The starting design is a nanobody (VHH) of 117 residues, modelled against an exonuclease domain-containing protein from the Chryseobacterium group.

Target sequence: MDFCAIDFETATHERHSACELGICVVENSQIVSTKTWLIKPPSFPYFNQRNIDVHGILPNDVKDAPTFDEIWYEVQEMMYGNLMIAHNASFDAGVLRSCLDYYGMFKPNLNYLCSIQVAKNPGIIFLNMV

Starting binder sequence: QVQLVESGGGLVQAGGSLRLSCAASGIIIFFYIMAWYRQDPGKQRALVARITGSEITKYDDSVKGRFTISRDNAKNTVHLQMNSLKPEDTAVYYCNADKKKYGLNYWGQGTQVTVSS

Here is the predicted structure of the unmutated complex.
Amino acid sequence: MDFCAIDFETATHERHSACELGICVVENSQIVSTKTWLIKPPSFPYFNQRNIDVHGILPNDVKDAPTFDEIWYEVQEMMYGNLMIAHNASFDAGVLRSCLDYYGMFKPNLNYLCSIQVAKNPGIIFLNMV
Amino acid sequence: QVQLVESGGGLVQAGGSLRLSCAASGIIIFFYIMAWYRQDPGKQRALVARITGSEITKYDDSVKGRFTISRDNAKNTVHLQMNSLKPEDTAVYYCNADKKKYGLNYWGQGTQVTVSS
């Protein structure tokens, strides 16, 4: 099974506040590529403490990081032609949409599946992998 | 079924080194905060080291400069390189995978590290 797994972390409650993106490419049930980007969110240097407690990313960790618009085309290249899987697809799709809207960027069509929903089908074993 | 399996513990003389490994199945560790904890008899587990997917690390002050946490995403393993070991490092060491955003937390069975003087 081939797919691209993604996960966003956010700095605040704002959906455009992405501070980290992780992408894992799986081919034939094997991890073939991983990449993370630390991202300077629009709220920088402000982070909600609750968010920090969840993901462990501090303002200082992203002080020299690119903004989302600066990484997008590299990210899009990794997503191209792949089935996208996230633990909670509505969250990650919402973060992506909000980031693209914030920077006035074109939103591509992407095929998202939620790993929770996929795991309800017999013979799919990737529950909780993401 | 999520499994974390520790290995590499054992008996070593003070000043020696050990490398702990944690092999994960049922999750992709790339998306988790991976950590090593230690447990002394009668005490709660204490953080030794943790690493995020972006390789942001945190260490207990007692091990800074001696221990190094790392991950191998392709092999889905996390490691703890333990150098300059002291008798005080004697404990059971546990691998942990944590995704607080989704309430997911997994533990290994633990591996014994014993450092003789």
């Amino acid at each position: 099974m081939d797919f691209c797994a993604i996960d966003f972390e956010t700095a605040t409650h704002e959906r455009h506040s992405a501070c980290e993106l992780g992408i894992c490419v799986v081919e034939n049930s094997q991890i073939v590529s991983t990449k993370t980007w630390l991202i300077k969110p629009p709220s920088f240097p402000y982070f909600n403490q609750r968010n920090i407690d969840v993901h462990g990313i501090l303002p200082n960790d992203v002080k020299d990081a690119p903004t989302f618009d600066e990484i997008w085309y590299e990210v899009q290249e990794m997503m191209y032609g792949n089935l996208m899987i996230a633990h909670n697809a509505s969250f990650d799709a919402g973060v992506l949409r909000s980031c693209l809207d914030y920077y006035g960027m074109f939103k591509p069509n992407l095929n998202y599946l939620c790993s929770i929903q996929v795991a309800k089908n017999p013979g799919i074993i990737f529950l909780n992998m993401v | 079924q999520v499994q974390l399996v520790e290995s590499g513990g054992g008996l070593v003389q003070a000043g020696g080194s050990l490398r702990l490994s944690c092999a994960a199945s049922g999750i992709i560790i790339f998306f988790y905060i991976m950590a090593w904890y230690r447990q002394d008899p009668g005490k709660q587990r204490a953080l030794v080291a943790r690493i995020t997917g972006s390789e942001i690390t945190k260490y207990d002050d007692s091990v800074k400069g001696r221990f190094t946490i790392s991950r191998d995403n392709a092999k889905n393993t996390v490691h703890l390189q333990m150098n300059s070991l002291k008798p005080e490092d004697t404990a059971v060491y546990y691998c942990n995978a944590d995704k607080k955003k989704y309430g997911l937390n997994y533990w290994g069975q633990g591996t014994q590290v014993t450092v003789s003087s």

Numbering runs sequentially along each chain, with no antibody scheme. In CDR1, binder Ile28, Phe30 and Phe31 lie against the target's strands around Cys24. In CDR2, binder Ser54 hydrogen-bonds to target Glu20, while Ile56 rests on target Leu38. From CDR3, binder Lys99 and Lys101 form salt bridges with target Asp7 and Glu9.

Nothing here is measured: the structures are computed, and every effect on binding reflects a prediction model's assessment of the interface.

## Variant 1: CDR1

The change p.Tyr32Phe replaces a tyrosine that hydrogen-bonds to the backbone of target Asn128. The variant scores below the starting design, which remains the working design. Phenylalanine only grazes target Phe126, and losing the hydroxyl's bond is the likely cost.

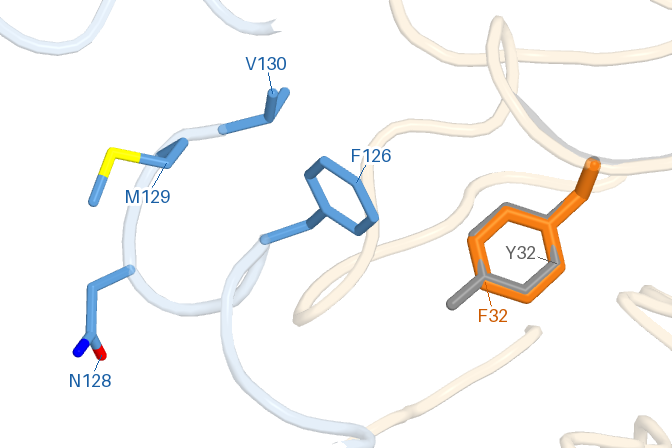
Binder p.Tyr32Phe near target Phe126 and Asn128, with the old side chain gray, the new one orange and target residues blue. Only one of the repeated predictions is pictured each time, with dashes for its possible hydrogen bonds; the text goes by what most predictions agree on, which may be fewer bonds.

## Variant 2: CDR1 and CDR3

In p.Phe30Pro + p.Tyr102Phe, the first ring being replaced covers target Gly22 to Cys24 and Thr34 to Thr36, and the second touches target His87 and Asn88. The pair underperforms in silico. The pose shifts, with binder Phe102 moving to target Ala89 and Pro122, and binder Pro30 scarcely reaching target Thr34. Uncovering the strands may be responsible, though neither change is tested alone.

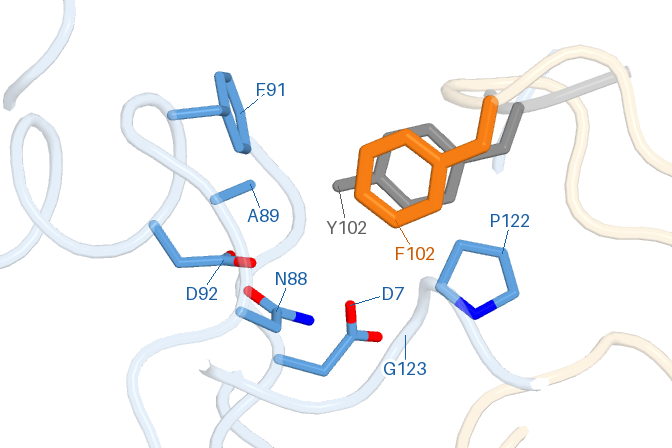
Binder p.Tyr102Phe with target Asn88, Ala89 and Pro122.

## Variant 3: CDR1 and CDR3

Next comes p.Ile28Phe + p.Tyr102Pro. The isoleucine touches target Cys24 and Met129, sharing a backbone hydrogen bond with the latter, and the tyrosine lies on target His87 and Asn88. The combination is predicted to be strongly deleterious. Binder Phe28 keeps the bond and reaches target Val26 and Ile31, but Pro102 retains only target His87, and Lys99 loses target Glu9. Proline's rigid backbone may distort CDR3.

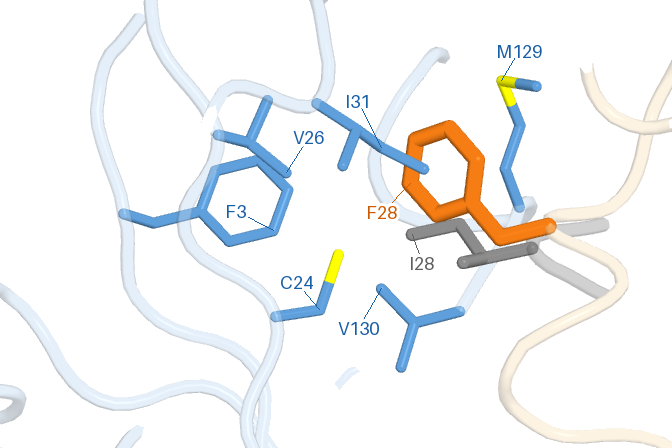
Binder p.Ile28Phe with target Val26, Ile31 and Met129.

## Variant 4: CDR1 and CDR3

With p.Phe31Leu + p.Lys101Glu, the binder exchanges a ring lying on target Ala5 to Asp7, Cys24 and Val130, and a lysine paired with target Asp7 and Glu9. This scores far below the working design. In a shifted pose, binder Leu31 touches target Asp7 and His87, while Glu101 sits close to both target acids. Repulsion between like charges is a plausible cause.

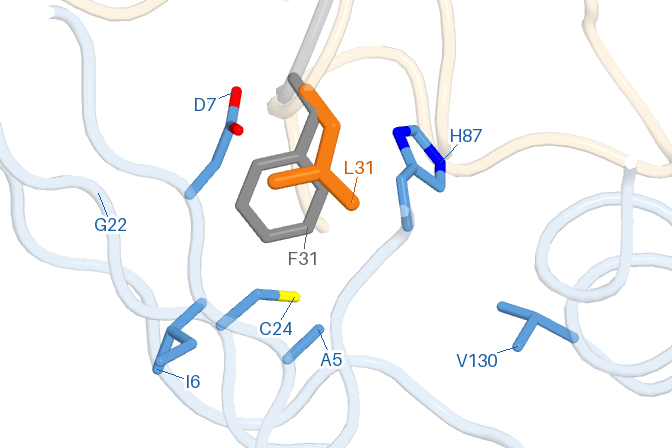
Binder p.Phe31Leu with target Ala5, Asp7, Cys24 and His87.

## Variant 5: CDR1 and CDR3

The changes p.Phe31Ser + p.Tyr102Gly remove the rings that contact the target around Asp7 and His87, respectively. The variant outperforms the start in silico and becomes the working design. Binder Ser31 keeps only target Asp7, and Gly102 hardly touches the target. Binder Phe30, however, moves from target Thr34 to Thr36 onto Ala5 and Ile6, and binder Ile28 gains target Phe3. This repacking may compensate, but the contacts do not clearly explain the gain.

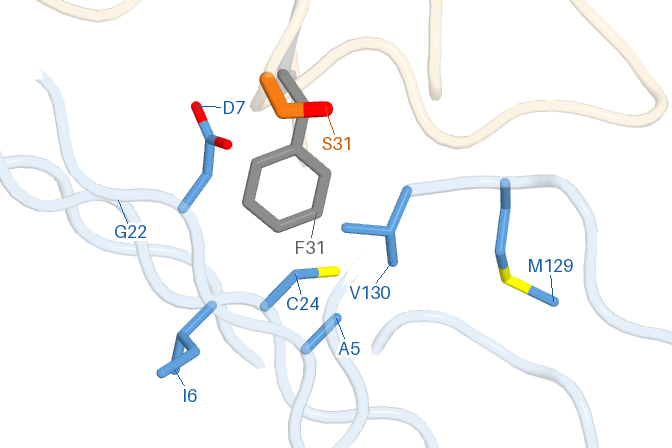
Binder p.Phe31Ser with target Ala5, Ile6, Asp7 and Cys24.

## Variant 6: CDR1

In p.Ile27Glu + p.Ile33Phe, the outgoing isoleucines rest on target Met129 and His55, respectively. The result falls far below the working design in silico. The model cannot place the binder reliably, so there are no contacts to interpret.

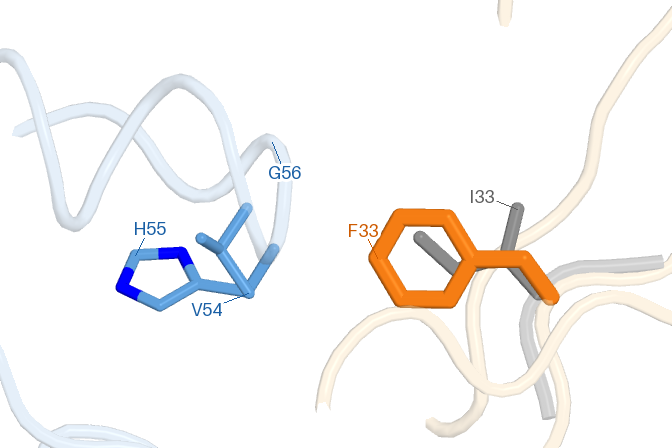
Binder p.Ile33Phe with target Val54, His55 and Gly56.

## Variant 7: all three CDRs

This variant combines p.Ile28Trp + p.Ser31Phe + p.Gly53Arg + p.Gly102Tyr. Beforehand, the isoleucine touches target Phe3, Cys24, Ile31 and Met129, and the serine touches target Asp7. The glycines merely brush the target, one at Glu20 and Thr36, the other at His87. The set is predicted to be beneficial and is carried forward.

The pose shifts. Binder Trp28 spreads over target Phe3, Val26, Ile31, Phe126 and Met129, and the restored Phe31 and Tyr102 both reach target Leu127. Binder Arg53 forms salt bridges with target Asp7 and Glu20 and hydrogen-bonds to the Asp7 backbone. Wider hydrophobic coverage and a positive charge among acids could both help, but their shares cannot be separated.

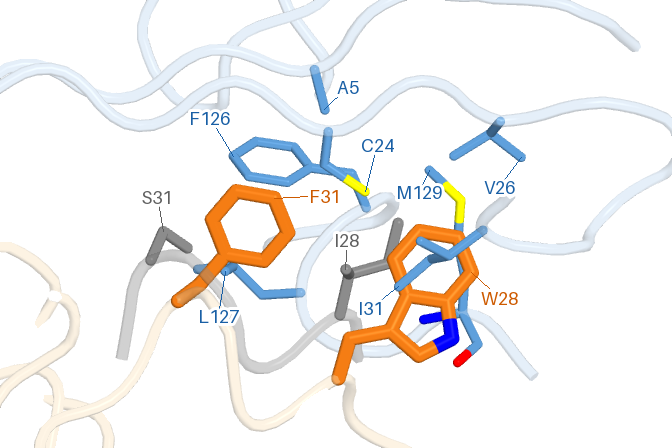
Binder p.Ile28Trp + p.Ser31Phe with target Cys24, Val26, Ile31, Phe126 and Leu127.

## Variant 8: all three CDRs

Here the changes are p.Ile27Asn + p.Trp28Val + p.Ser54Val + p.Lys101Ile. In order, the old residues contact target Leu127 and Asn128, the hydrophobic patch around Val26, Glu20 through hydrogen bonds, and Asp7 through a salt bridge. The variant underperforms badly in silico. Binder Asn27 makes only glancing contact, Val28 covers just target Ile31 and Phe126, and the polar bonds at binder positions 54 and 101 disappear. Several losses probably add up.

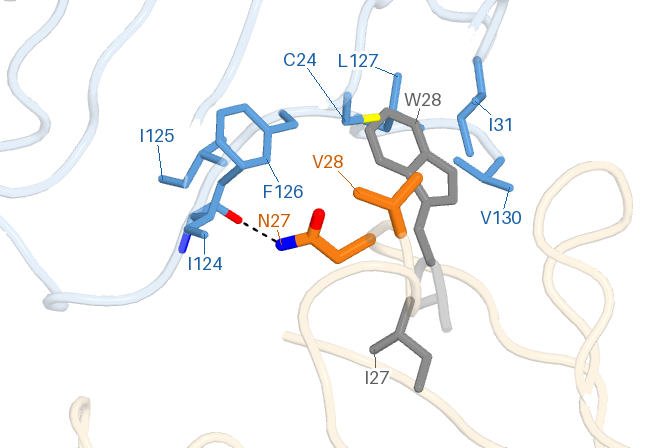
Binder p.Trp28Val + p.Ile27Asn with target Ile31, Phe126 and Leu127.

## Variant 9: CDR1 and CDR2

The set p.Ile27Leu + p.Phe30Ala + p.Ile33Leu + p.Arg53Thr replaces residues that respectively touch target Leu127 and Asn128, the strands around Cys24, His55, and the acids Asp7 and Glu20. It scores well below the working design. The pose shifts, and both leucines and the alanine make little or no contact. Binder Thr53 hydrogen-bonds to target Glu20 but cannot form salt bridges. Lost packing and lost charge pairing are both likely contributors.

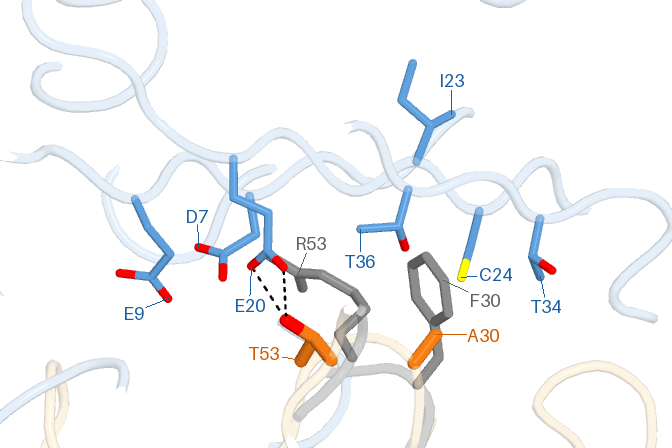
Binder p.Arg53Thr + p.Phe30Ala with target Asp7, Glu20, Cys24 and Thr34.

## Variant 10: CDR2 and CDR3

In p.Thr52Ala + p.Lys99Phe, the threonine lightly touches target His55 and Gly56, while the lysine pairs with target Asp7 and Glu9. The prediction is strongly deleterious. Binder Ala52 has no lasting contact, and Phe99 sets an uncharged ring against target Asp7, probably a poor substitute for salt bridges. Binder Ser54 also loses a hydrogen bond to target Glu20.

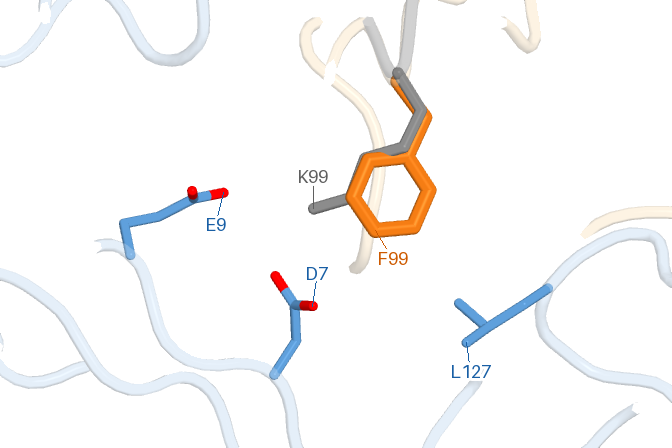
Binder p.Lys99Phe with target Asp7 and Glu9.

## Variant 11: CDR3

The single change p.Lys101Met replaces a lysine that pairs with target Asp7, hydrogen-bonds to the target Phe8 backbone and leans on target Phe91. It is predicted to be neutral, and the lysine stays. Methionine keeps only the Phe91 contact. The charge seems dispensable here, perhaps because binder Arg53 and Lys99 already engage the acids.

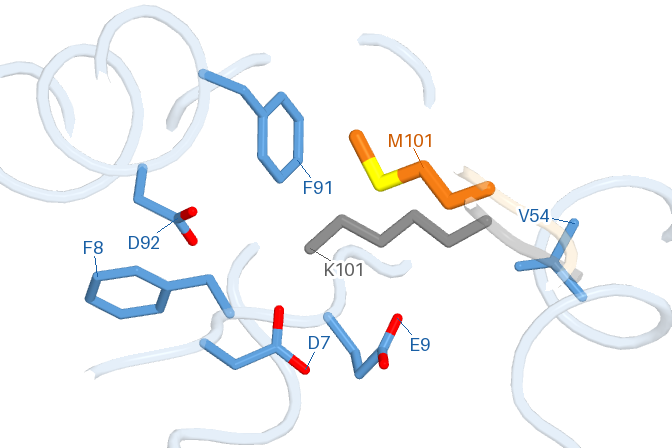
Binder p.Lys101Met with target Asp7, Phe8 and Phe91.

## Variant 12: CDR1

With p.Phe30Arg, the binder exchanges the ring lying across target Gly22, Ile23, Cys24 and Thr34. The variant scores far below the working design. Arginine hydrogen-bonds to target Thr34 and Thr36 but leaves Gly22 and Ile23, and binder Arg53 loses some packing. Since glycine leaves the strand surface open, a flat nonpolar ring probably fits better than a flexible charged chain.

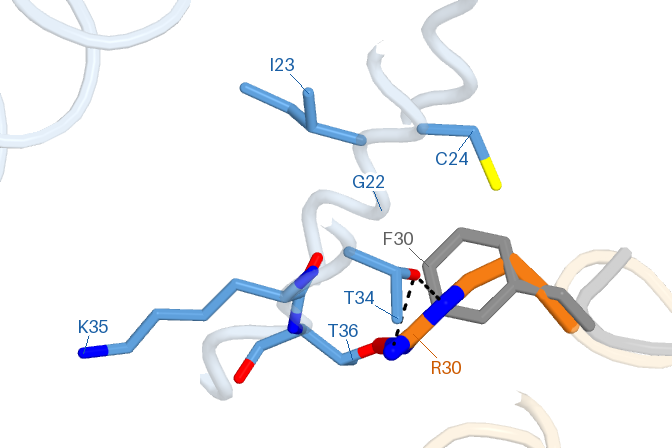
Binder p.Phe30Arg with target Gly22, Cys24, Thr34 and Thr36.

## Variant 13: CDR1 and CDR2

In p.Ile27Tyr + p.Ser54Val, the isoleucine touches target Leu127 and Asn128, and the serine bonds to target Glu20 through both backbone and side chain. The pair underperforms the working design in silico. Binder Tyr27 just grazes target Met129. Binder Val54 lies against target Glu20, Thr36 and Leu38 without hydrogen bonding, and binder Ile56 loses Leu38. A small hydroxyl may suit the carboxylate better than a nonpolar branch does.

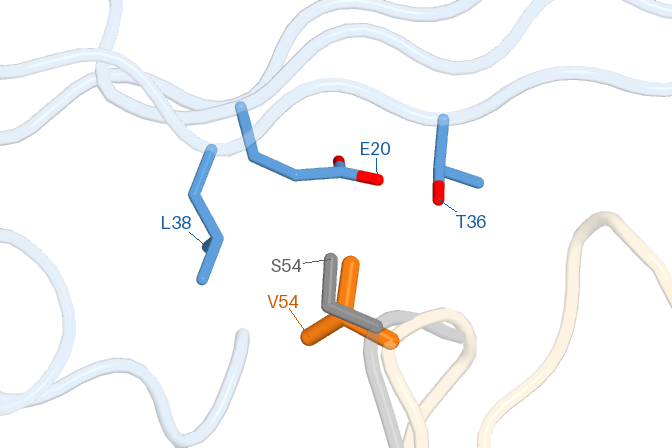
Binder p.Ser54Val with target Glu20, Thr36 and Leu38.

## Variant 14: CDR3

The change p.Lys99Arg swaps the basic residue paired with target Asp7 and Glu9. It scores above the working design and replaces it. Arginine keeps the Asp7 salt bridge, rests on target His87 and hydrogen-bonds to the target Val130 backbone, while binder Lys101 picks up target Glu9. The longer side chain and broad guanidinium group probably let one residue serve several partners.

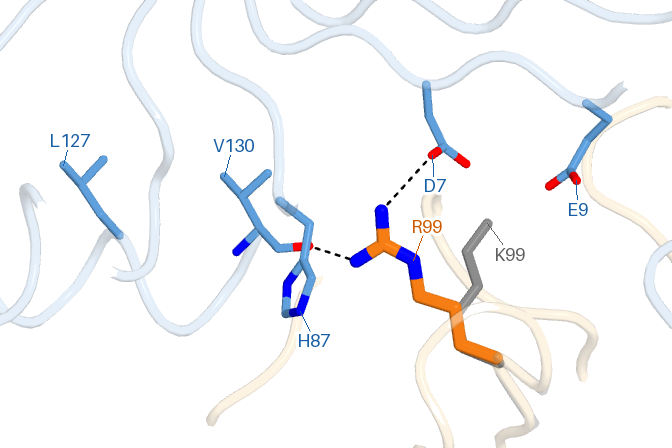
Binder p.Lys99Arg with target Asp7, Glu9, His87 and Val130.

## Variant 15: CDR1 and CDR2

This variant carries p.Ile27Glu + p.Phe30Tyr + p.Phe31Tyr + p.Ile56Thr. Binder Ile27 skims target Met129, the two rings flank target Cys24, and binder Ile56 touches target Leu38, Ile57 and Asp61. The set is predicted to be highly deleterious. Binder Tyr30 gains hydrogen bonds to the strands, but Tyr31 loses target Ala5 and Val130, Thr56 keeps only target Asp61, and Glu27 has no stable partner. The new polar bonds apparently fail to repay the lost nonpolar contact.

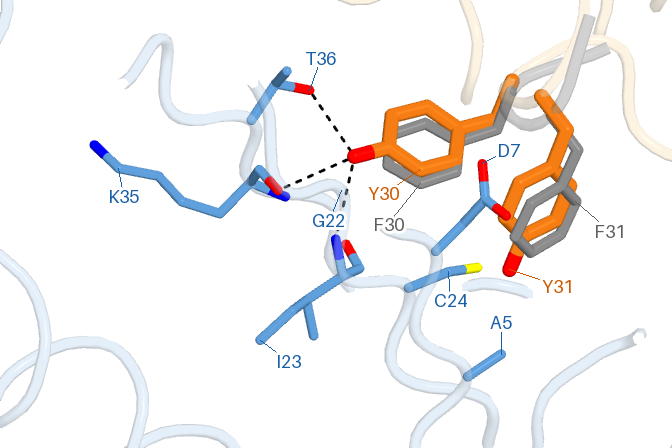
Binder p.Phe30Tyr + p.Phe31Tyr with target Ala5, Ile23, Cys24, Lys35 and Thr36.

## Variant 16: CDR3

In p.Lys100Ser, the outgoing lysine hydrogen-bonds to the backbone of target Asp53 and touches target Val54. The variant scores level with the working design and is not adopted. Serine barely reaches that valine, suggesting that the lysine's contacts contribute little.

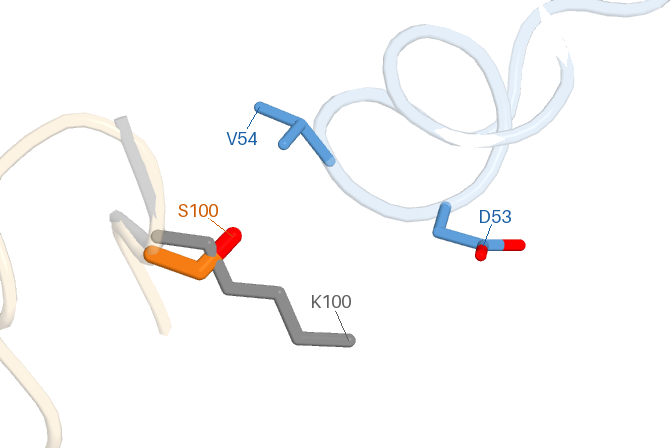
Binder p.Lys100Ser with target Asp53 and Val54.

## Variant 17: CDR3

The pair p.Lys101Asn + p.Tyr102Thr replaces a lysine contacting target Asp7, Phe8, Glu9 and Phe91, and a tyrosine on target His87 and Asn88. It underperforms by a wide margin in silico. The pose shifts: binder Asn101 touches only target Val54, Thr102 makes no consistent contact, and binder Trp28, Phe31 and Arg99 all lose target Val130. Each position has tolerated a substitution before, so the wider rearrangement may be the problem.

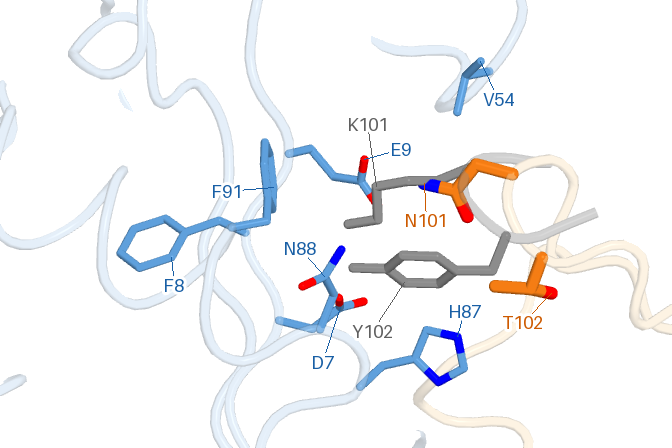
Binder p.Lys101Asn + p.Tyr102Thr with target Asp7, Glu9, Val54, His87 and Phe91.

## The resulting design

The best design is variant 14, which differs from the start by p.Ile28Trp + p.Gly53Arg + p.Lys99Arg. It scores far above the start, and its interface is predicted with confidence.

Final binder sequence: QVQLVESGGGLVQAGGSLRLSCAASGIWIFFYIMAWYRQDPGKQRALVARITRSEITKYDDSVKGRFTISRDNAKNTVHLQMNSLKPEDTAVYYCNADRKKYGLNYWGQGTQVTVSS

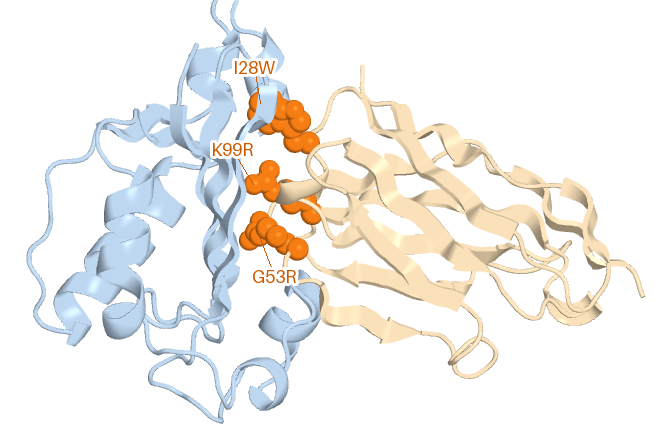
The final complex, with the target pale blue, the binder pale orange and side chains that differ from the start as orange spheres.

## What the target wants

The predictions favor aromatic coverage of the target's strands alongside positive charge at its acidic cluster. Binder Phe30 suits the surface at target Gly22 to Cys24, and Trp28 covers the patch around target Phe3, Val26 and Ile31. Arginines at binder positions 53 and 99 engage target Asp7, Glu9 and Glu20. The benefit of Arg99 is shown alone, whereas Trp28 and Arg53 arrive in a group.

The models also favor keeping binder Tyr32 for its hydroxyl and, less certainly, Ser54 for its bonds to target Glu20 and Ile56 for nonpolar packing. Binder Phe31 and Tyr102 contribute contacts, although one improved variant lacks both. Position 100 tolerates serine and position 101 methionine.

The changes to avoid, by these predictions, are arginine at binder position 30 and, on evidence from combined changes, shrinking that ring, removing the positive charge at 53 or 99, or placing an acid at 101. Extra hydrogen bonds are not expected to help when they come at the cost of nonpolar packing.